The target was the XRE-family HTH domain of a DNA-binding transcriptional regulator from an unclassified Butyrivibrio.

Target sequence: MSFDPKRLIMVREKLGINKAEAAKRLNMSAMGYGRYENGQRNPSYQTICYIAQVFHTTPEYLCGESKEAFSDIVTFRKSDNSEMYAMIESMSKNENLAEKIIAYYKKLMEKE

Starting binder sequence: DPDDNRELTFSLYDGRLRVFERNAGAPPDPDDPDNFRMIRVYEPDSPLSQAAHRFLEALLEAQ

Predicted structure:
């Protein structure tokens, strides 16, 4: 994948934040972040995924492979609901379990 | 408990589902796989990706 600095700038501008605030959200120095935006620093794929998660965008968008800057994102925190988190974590690691849980959910929604 | 700060994020885009994991109780560190990583990708043609897409859409509507 090939990172596109212009897309990072577009995401930051759509979020309505400046470079200093963007760097703060990413736990980066302002200079280190600025090098990503001006093309002097090329992030690893893991760093691209990290930026995408923090800014609610996608690695595909940041790499010029999609047109939509923001994706539908759902975040689960263990501290908010440990039982739901455990279920969601198990589903994320076990495709067969996830299929069964989703099938039961669909059956329950039909009976409502 | 440090495990209480775990986050899972699901990103749905173009039929593809990505799952990210991080520890929200520690400063973000993209170079530490125990702090942040993408743990799974489901491609658009996966039956699970299609089913999970609808399940997560329902959760988003409930928020």
């Amino acid at each position: 994948m090939s990172f596109d600095p212009k897309r990072l700038i577009m995401v930051r501008e759509k979020l309505g934040i400046n470079k200093a605030e963007a760097a703060k959200r990413l736990n980066m120095s302002a200079m280190g972040y600025g090098r990503y935006e001006n093309g002097q620093r090329n992030p690893s794929y893991q760093t691209i995924c990290y930026i995408a998660q923090v800014f609610h965008t996608t690695p595909e968008y940041l790499c010029g492979e999609s047109k939509e800057a923001f994706s539908d994102i759902v975040t689960f925190r263990k501290s908010d609901n440990s039982e739901m988190y455990a279920m969601i974590e198990s589903m994320s690691k076990n495709e067969n379990l996830a299929e069964k849980i989703i099938a039961y959910y669909k059956k329950l929604m039909e009976k409502e | 408990d440090p495990d209480d700060n775990r986050e899972l994020t699901f990103s749905l885009y173009d039929g593809r589902l990505r799952v990210f994991e991080r520890n929200a109780g520690a400063p973000p560190d993209p170079d530490d796989p125990d702090n942040f990583r993408m743990i799974r990708v489901y491609e658009p043609d996966s039956p699970l990706s299609q089913a999970a897409h609808r399940f997560l859409e329902a959760l988003l509507e409930a928020q």

All structures and effects on binding described here were computational predictions, not measurements.

The first mutant, P28F, replaced a binder loop proline that lay against target N27 and Y50. The predicted interface was plausibly more stable, and the mutant became the working design. Phenylalanine retained both neighbors and also reached target M28 and T47, suggesting that the larger ring covered surface that proline had left open.

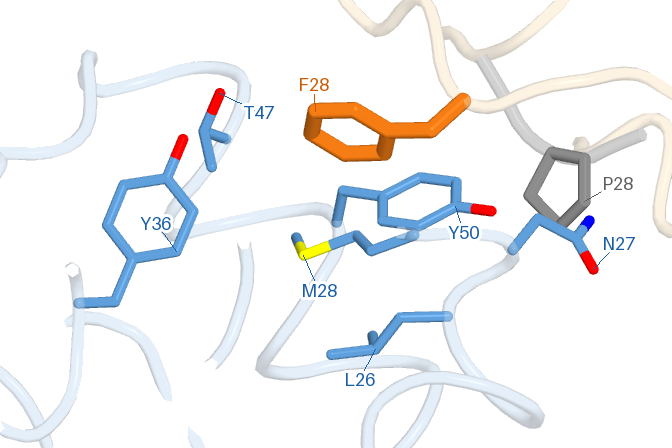
P28F beside target N27, M28, T47 and Y50, with the old side chain gray, the new one orange and target residues blue. The close-ups each come from a single predicted structure, whose polar contacts are dashed; some don't hold up in repeat predictions, and the text doesn't count them.

In the binder's second strand, E21P removed a glutamate that hydrogen-bonded to target Y85 but lay near the like-charged target E89. Contact with the target was expected to weaken sharply. No reliable bound arrangement emerged, perhaps because proline lacks both the hydrogen-bonding side chain and the backbone NH used in strand pairing.

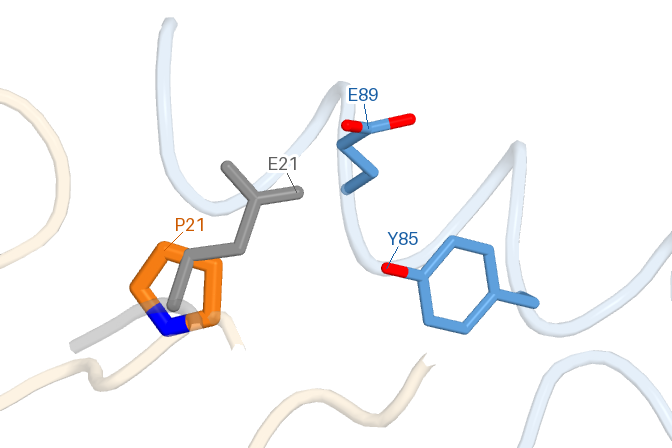
E21P with target Y85 and E89.

T9R altered a first-strand threonine that hydrogen-bonded to target Q53 and T75 and touched target I73. With it in place, the target was predicted to be engaged far worse than by the working design. The complex could not be modelled with confidence; arginine was probably too long for a site suited to a short hydroxyl-bearing residue.

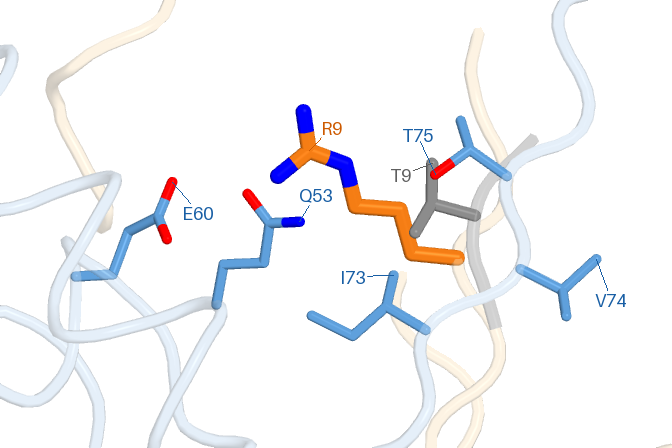
T9R near target Q53, I73 and T75.

R6K/F28V/L60M changed the first-strand arginine beside target K78 and Y85, the loop phenylalanine on target Y50, and a helix leucine resting on target V74. Together they made predicted binding much weaker, leaving the binder's placement uncertain. Loss of the ring at position 28 may have contributed, but no substitution was isolated.

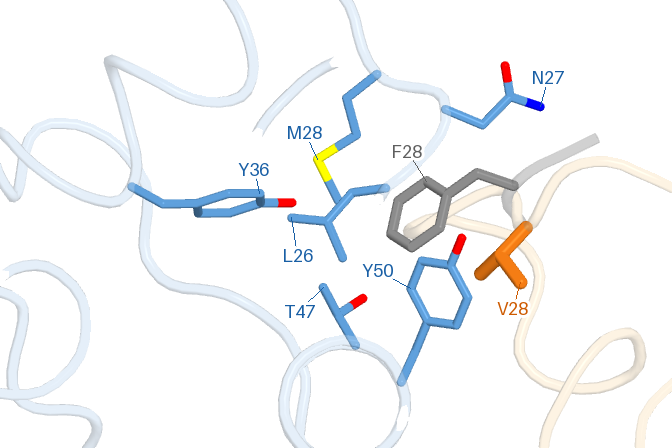
F28V among target N27, M28, T47 and Y50.

D4Q/P30L involved two binder loop residues: D4 shared a backbone hydrogen bond with target S79, while P30 touched target T47 and bonded through its backbone to target Q46. Judged against the working design, the pair conferred greatly diminished predicted binding. No dependable complex was obtained. Removing proline may have loosened its loop, although D4Q could also have been responsible.

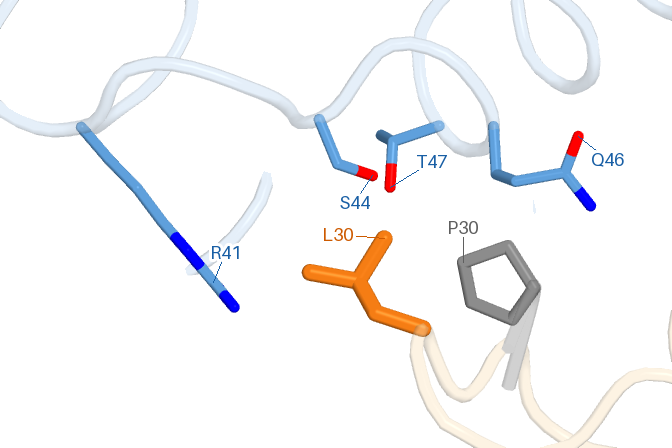
P30L, laid onto the earlier design's pose, near target S44, Q46 and T47.

L8F enlarged a first-strand leucine that paired with the backbone of target F76 and nestled against target Y85, I88 and E89. The modelled interface was plausibly far less stable. The binder found no convincing position, suggesting that this pocket could not accommodate a rigid aromatic ring.

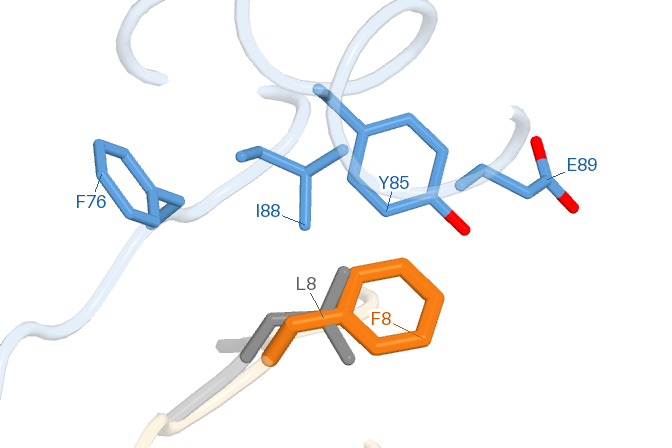
L8F with target F76, Y85, I88 and E89.

L8I/E57R revisited that leucine and also replaced a helix glutamate with no persistent target contact. Contact with the target was expected to strengthen, and both substitutions were carried forward. Isoleucine preserved the leucine's contacts, while arginine formed a salt bridge with target D72, bonded to the backbone of target I73 and touched target V74. Either the charge reversal beside an acidic residue or isoleucine's preference for strands might have helped.

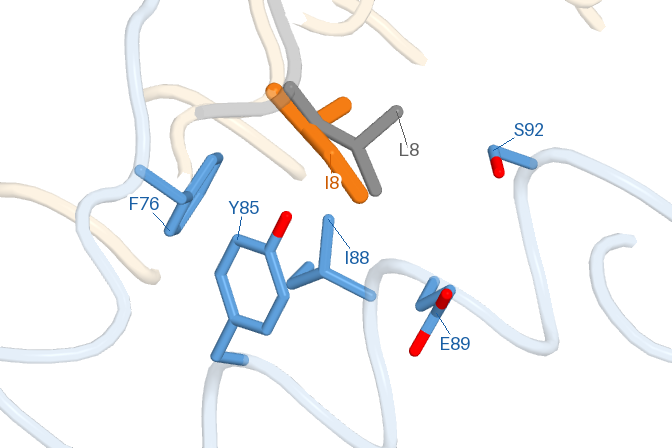
L8I with target F76, Y85, I88, E89 and S92.

R6Y exchanged the arginine that paired with the backbone of target K78 and lay on target Y85. The mutant was predicted to engage the target much less well than the working design. Tyrosine kept both interactions, and although binder E21 lost its hydrogen bond to target Y85, the contacts did not readily explain so large a decline.

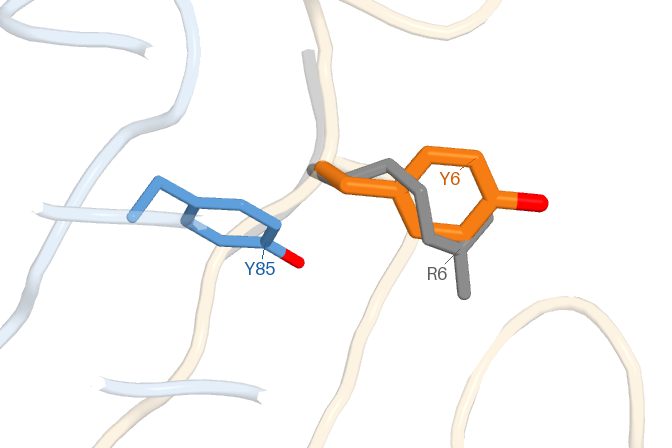
R6Y beside target Y85.

L56A shortened a helix leucine that rested on target V74 and F76. It made predicted binding essentially no different and was not retained at this stage. Alanine still touched target F76, so the leucine's extra bulk appeared dispensable.

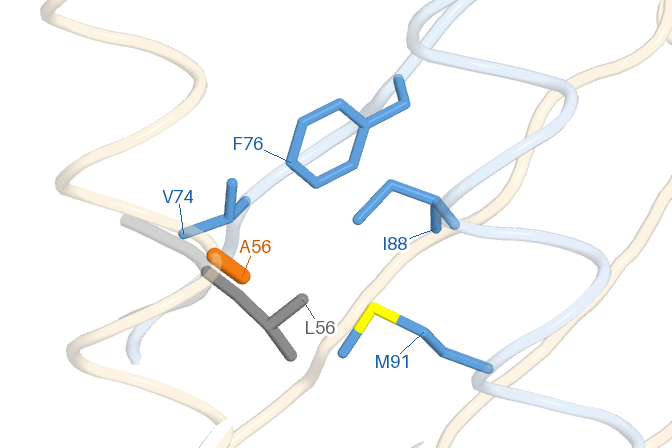
L56A near target V74, F76, I88 and M91.

A51E placed a negative charge at a helix position that then had no consistent target contact. Relative to the working design, it conferred no appreciable change in predicted binding and was set aside. Glutamate formed a salt bridge with target K106, but the cost of desolvating the charges, or contacts lost elsewhere, may have offset it.

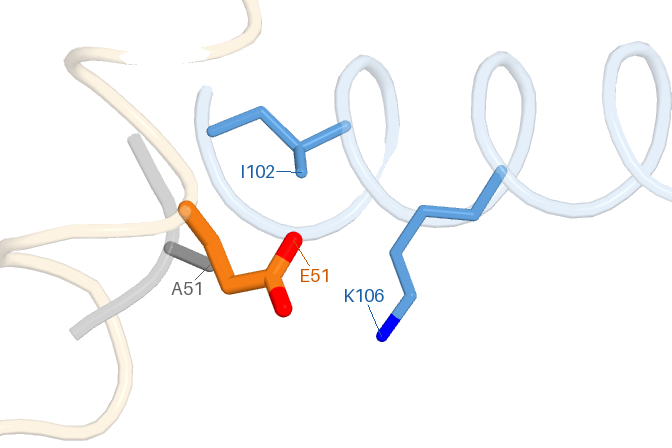
A51E with target I102 and K106.

D4R/M38I/L56A combined changes to the loop aspartate bonded to target S79, a third-strand methionine then without lasting target contact, and the leucine on target V74 and F76. The predicted interface was plausibly more stable, and this became the working design. R4 kept the backbone bond, I38 packed against target C49, and A56 touched both of the leucine's partners. Since L56A alone had been neutral, the gain probably involved one or both of the other substitutions.

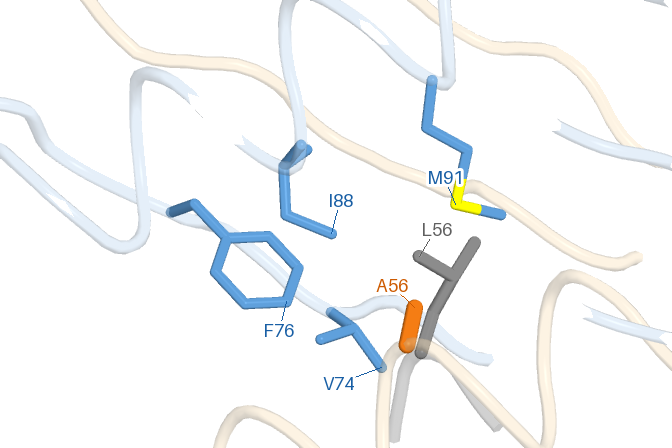
L56A, within the triple mutant, near target V74 and F76.

R6P/I8L/Y13V altered the first strand at R6, paired with target K78; at I8, in the pocket by target I88; and at Y13, which spanned target T58, S66, E68 and S71. Contact with the target was expected to weaken greatly. P6 and L8 maintained their backbone pairing, but V13 reached only target T58, and binder R4 lost its bond to target S79. Loss of tyrosine's reach and hydrogen bonds, or strain from proline, could have been the cause.

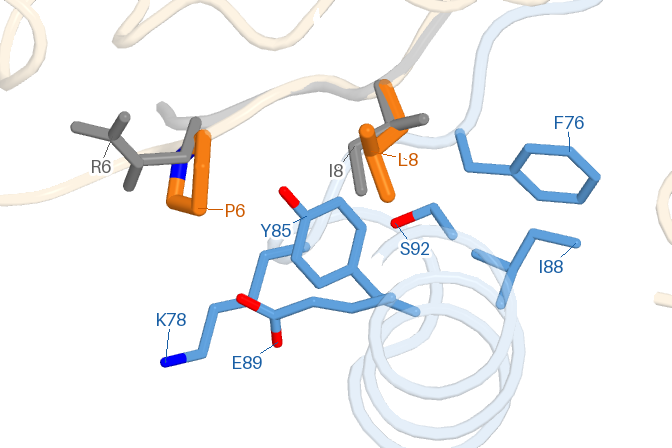
I8L and R6P with target F76, K78, Y85 and I88.

L12F/F36V/Y42P changed a first-strand leucine paired with the backbone of target D72 and two third-strand residues, F36 on target C49 and Y50, and Y42, which only grazed target A98. The target was predicted to be engaged far worse than by the working design. F12 kept the pairing, V36 lost target C49, and P42 had no lasting contact. Reduced packing or a proline-distorted strand were possible, unseparated explanations.

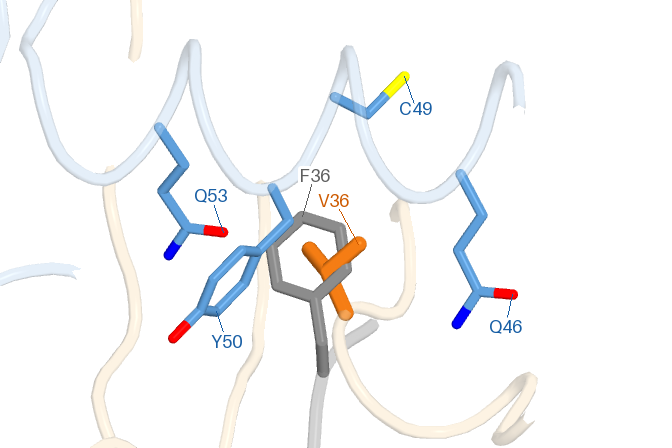
F36V near target Q46, C49, Y50 and Q53.

H53F replaced a helix histidine that lay against target D72 and V74 and hydrogen-bonded to the backbone of the former. It made predicted binding stronger and was carried forward. Phenylalanine gave up the bond but extended its packing to target I73, while binder R57 lost its salt bridge and backbone bond. Nonpolar coverage of this target strand thus appeared to be worth more than those polar contacts.

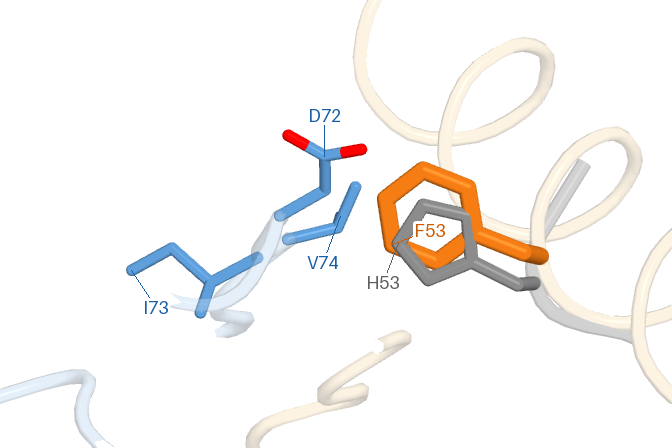
H53F against target D72, I73 and V74.

A52V enlarged a helix alanine that touched target I102. Judged against the working design, it left predicted binding about the same and was not kept. Valine met the same residue and no other, so the added bulk was apparently tolerated without being useful.

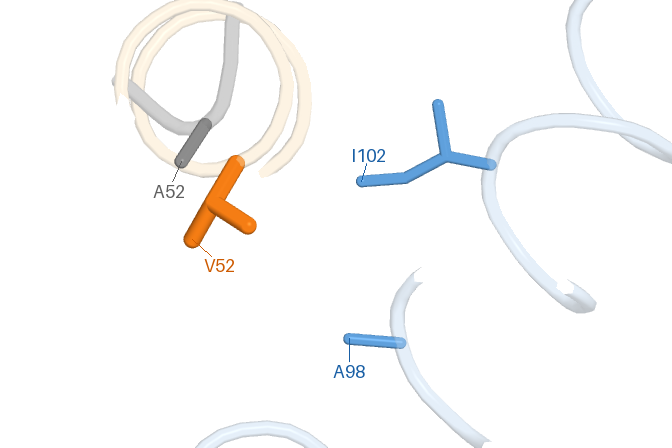
A52V with target A98 and I102.

R22F replaced a second-strand arginine that hydrogen-bonded to target Y50 and Q53 and lay along both, as well as target V54. The modelled interface was plausibly much less stable. Phenylalanine touched only target Y50, and binder E7 also lost its bond to target Q53. This site probably required arginine's reach and hydrogen-bond donors.

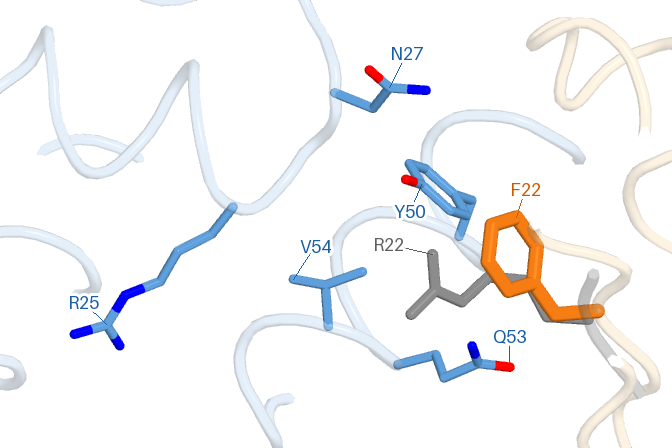
R22F near target Y50, Q53 and V54.

The best design overall carried D4R/L8I/P28F/M38I/H53F/L56A/E57R. Its interface was modelled with confidence, and it was predicted to bind far better than the starting binder.

Final binder sequence: DPDRNREITFSLYDGRLRVFERNAGAPFDPDDPDNFRIIRVYEPDSPLSQAAFRFARALLEAQ

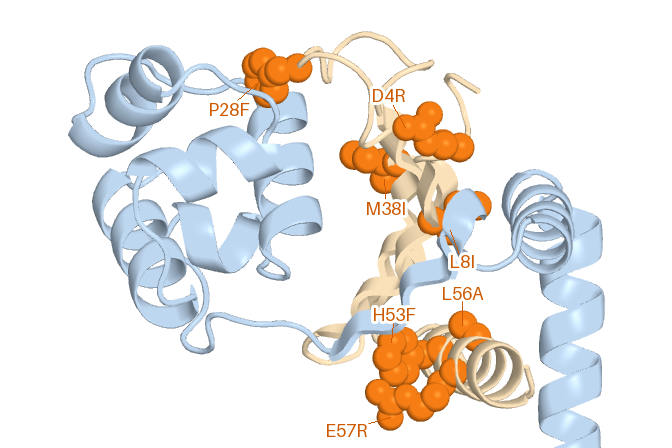
The final complex, with the target pale blue, the binder pale orange and side chains that differ from the start as orange spheres.

The predictions favored a binder whose first strand paired, through positions 6, 8, 10 and 12, with the target backbone from D72 to K78. They favored a medium-sized aliphatic residue at binder position 8, by target Y85 and I88, and phenylalanine at position 28, over target M28, T47 and Y50, and at position 53, over target D72 to V74. Polar side chains were preferred at binder T9 and R22, around target Q53, and R6 and E21 were best left in place beside target Y85. Binder Y13, P30 and F36 also seemed worth keeping, although they were changed only in combinations.

Extra bulk at binder positions 52 and 56, or a salt bridge from position 51, offered little predicted benefit alone. The predictions disfavored aromatic rings at binder positions 6, 8 and 22 and arginine at position 9, and every mutant that introduced proline into a strand fared much worse.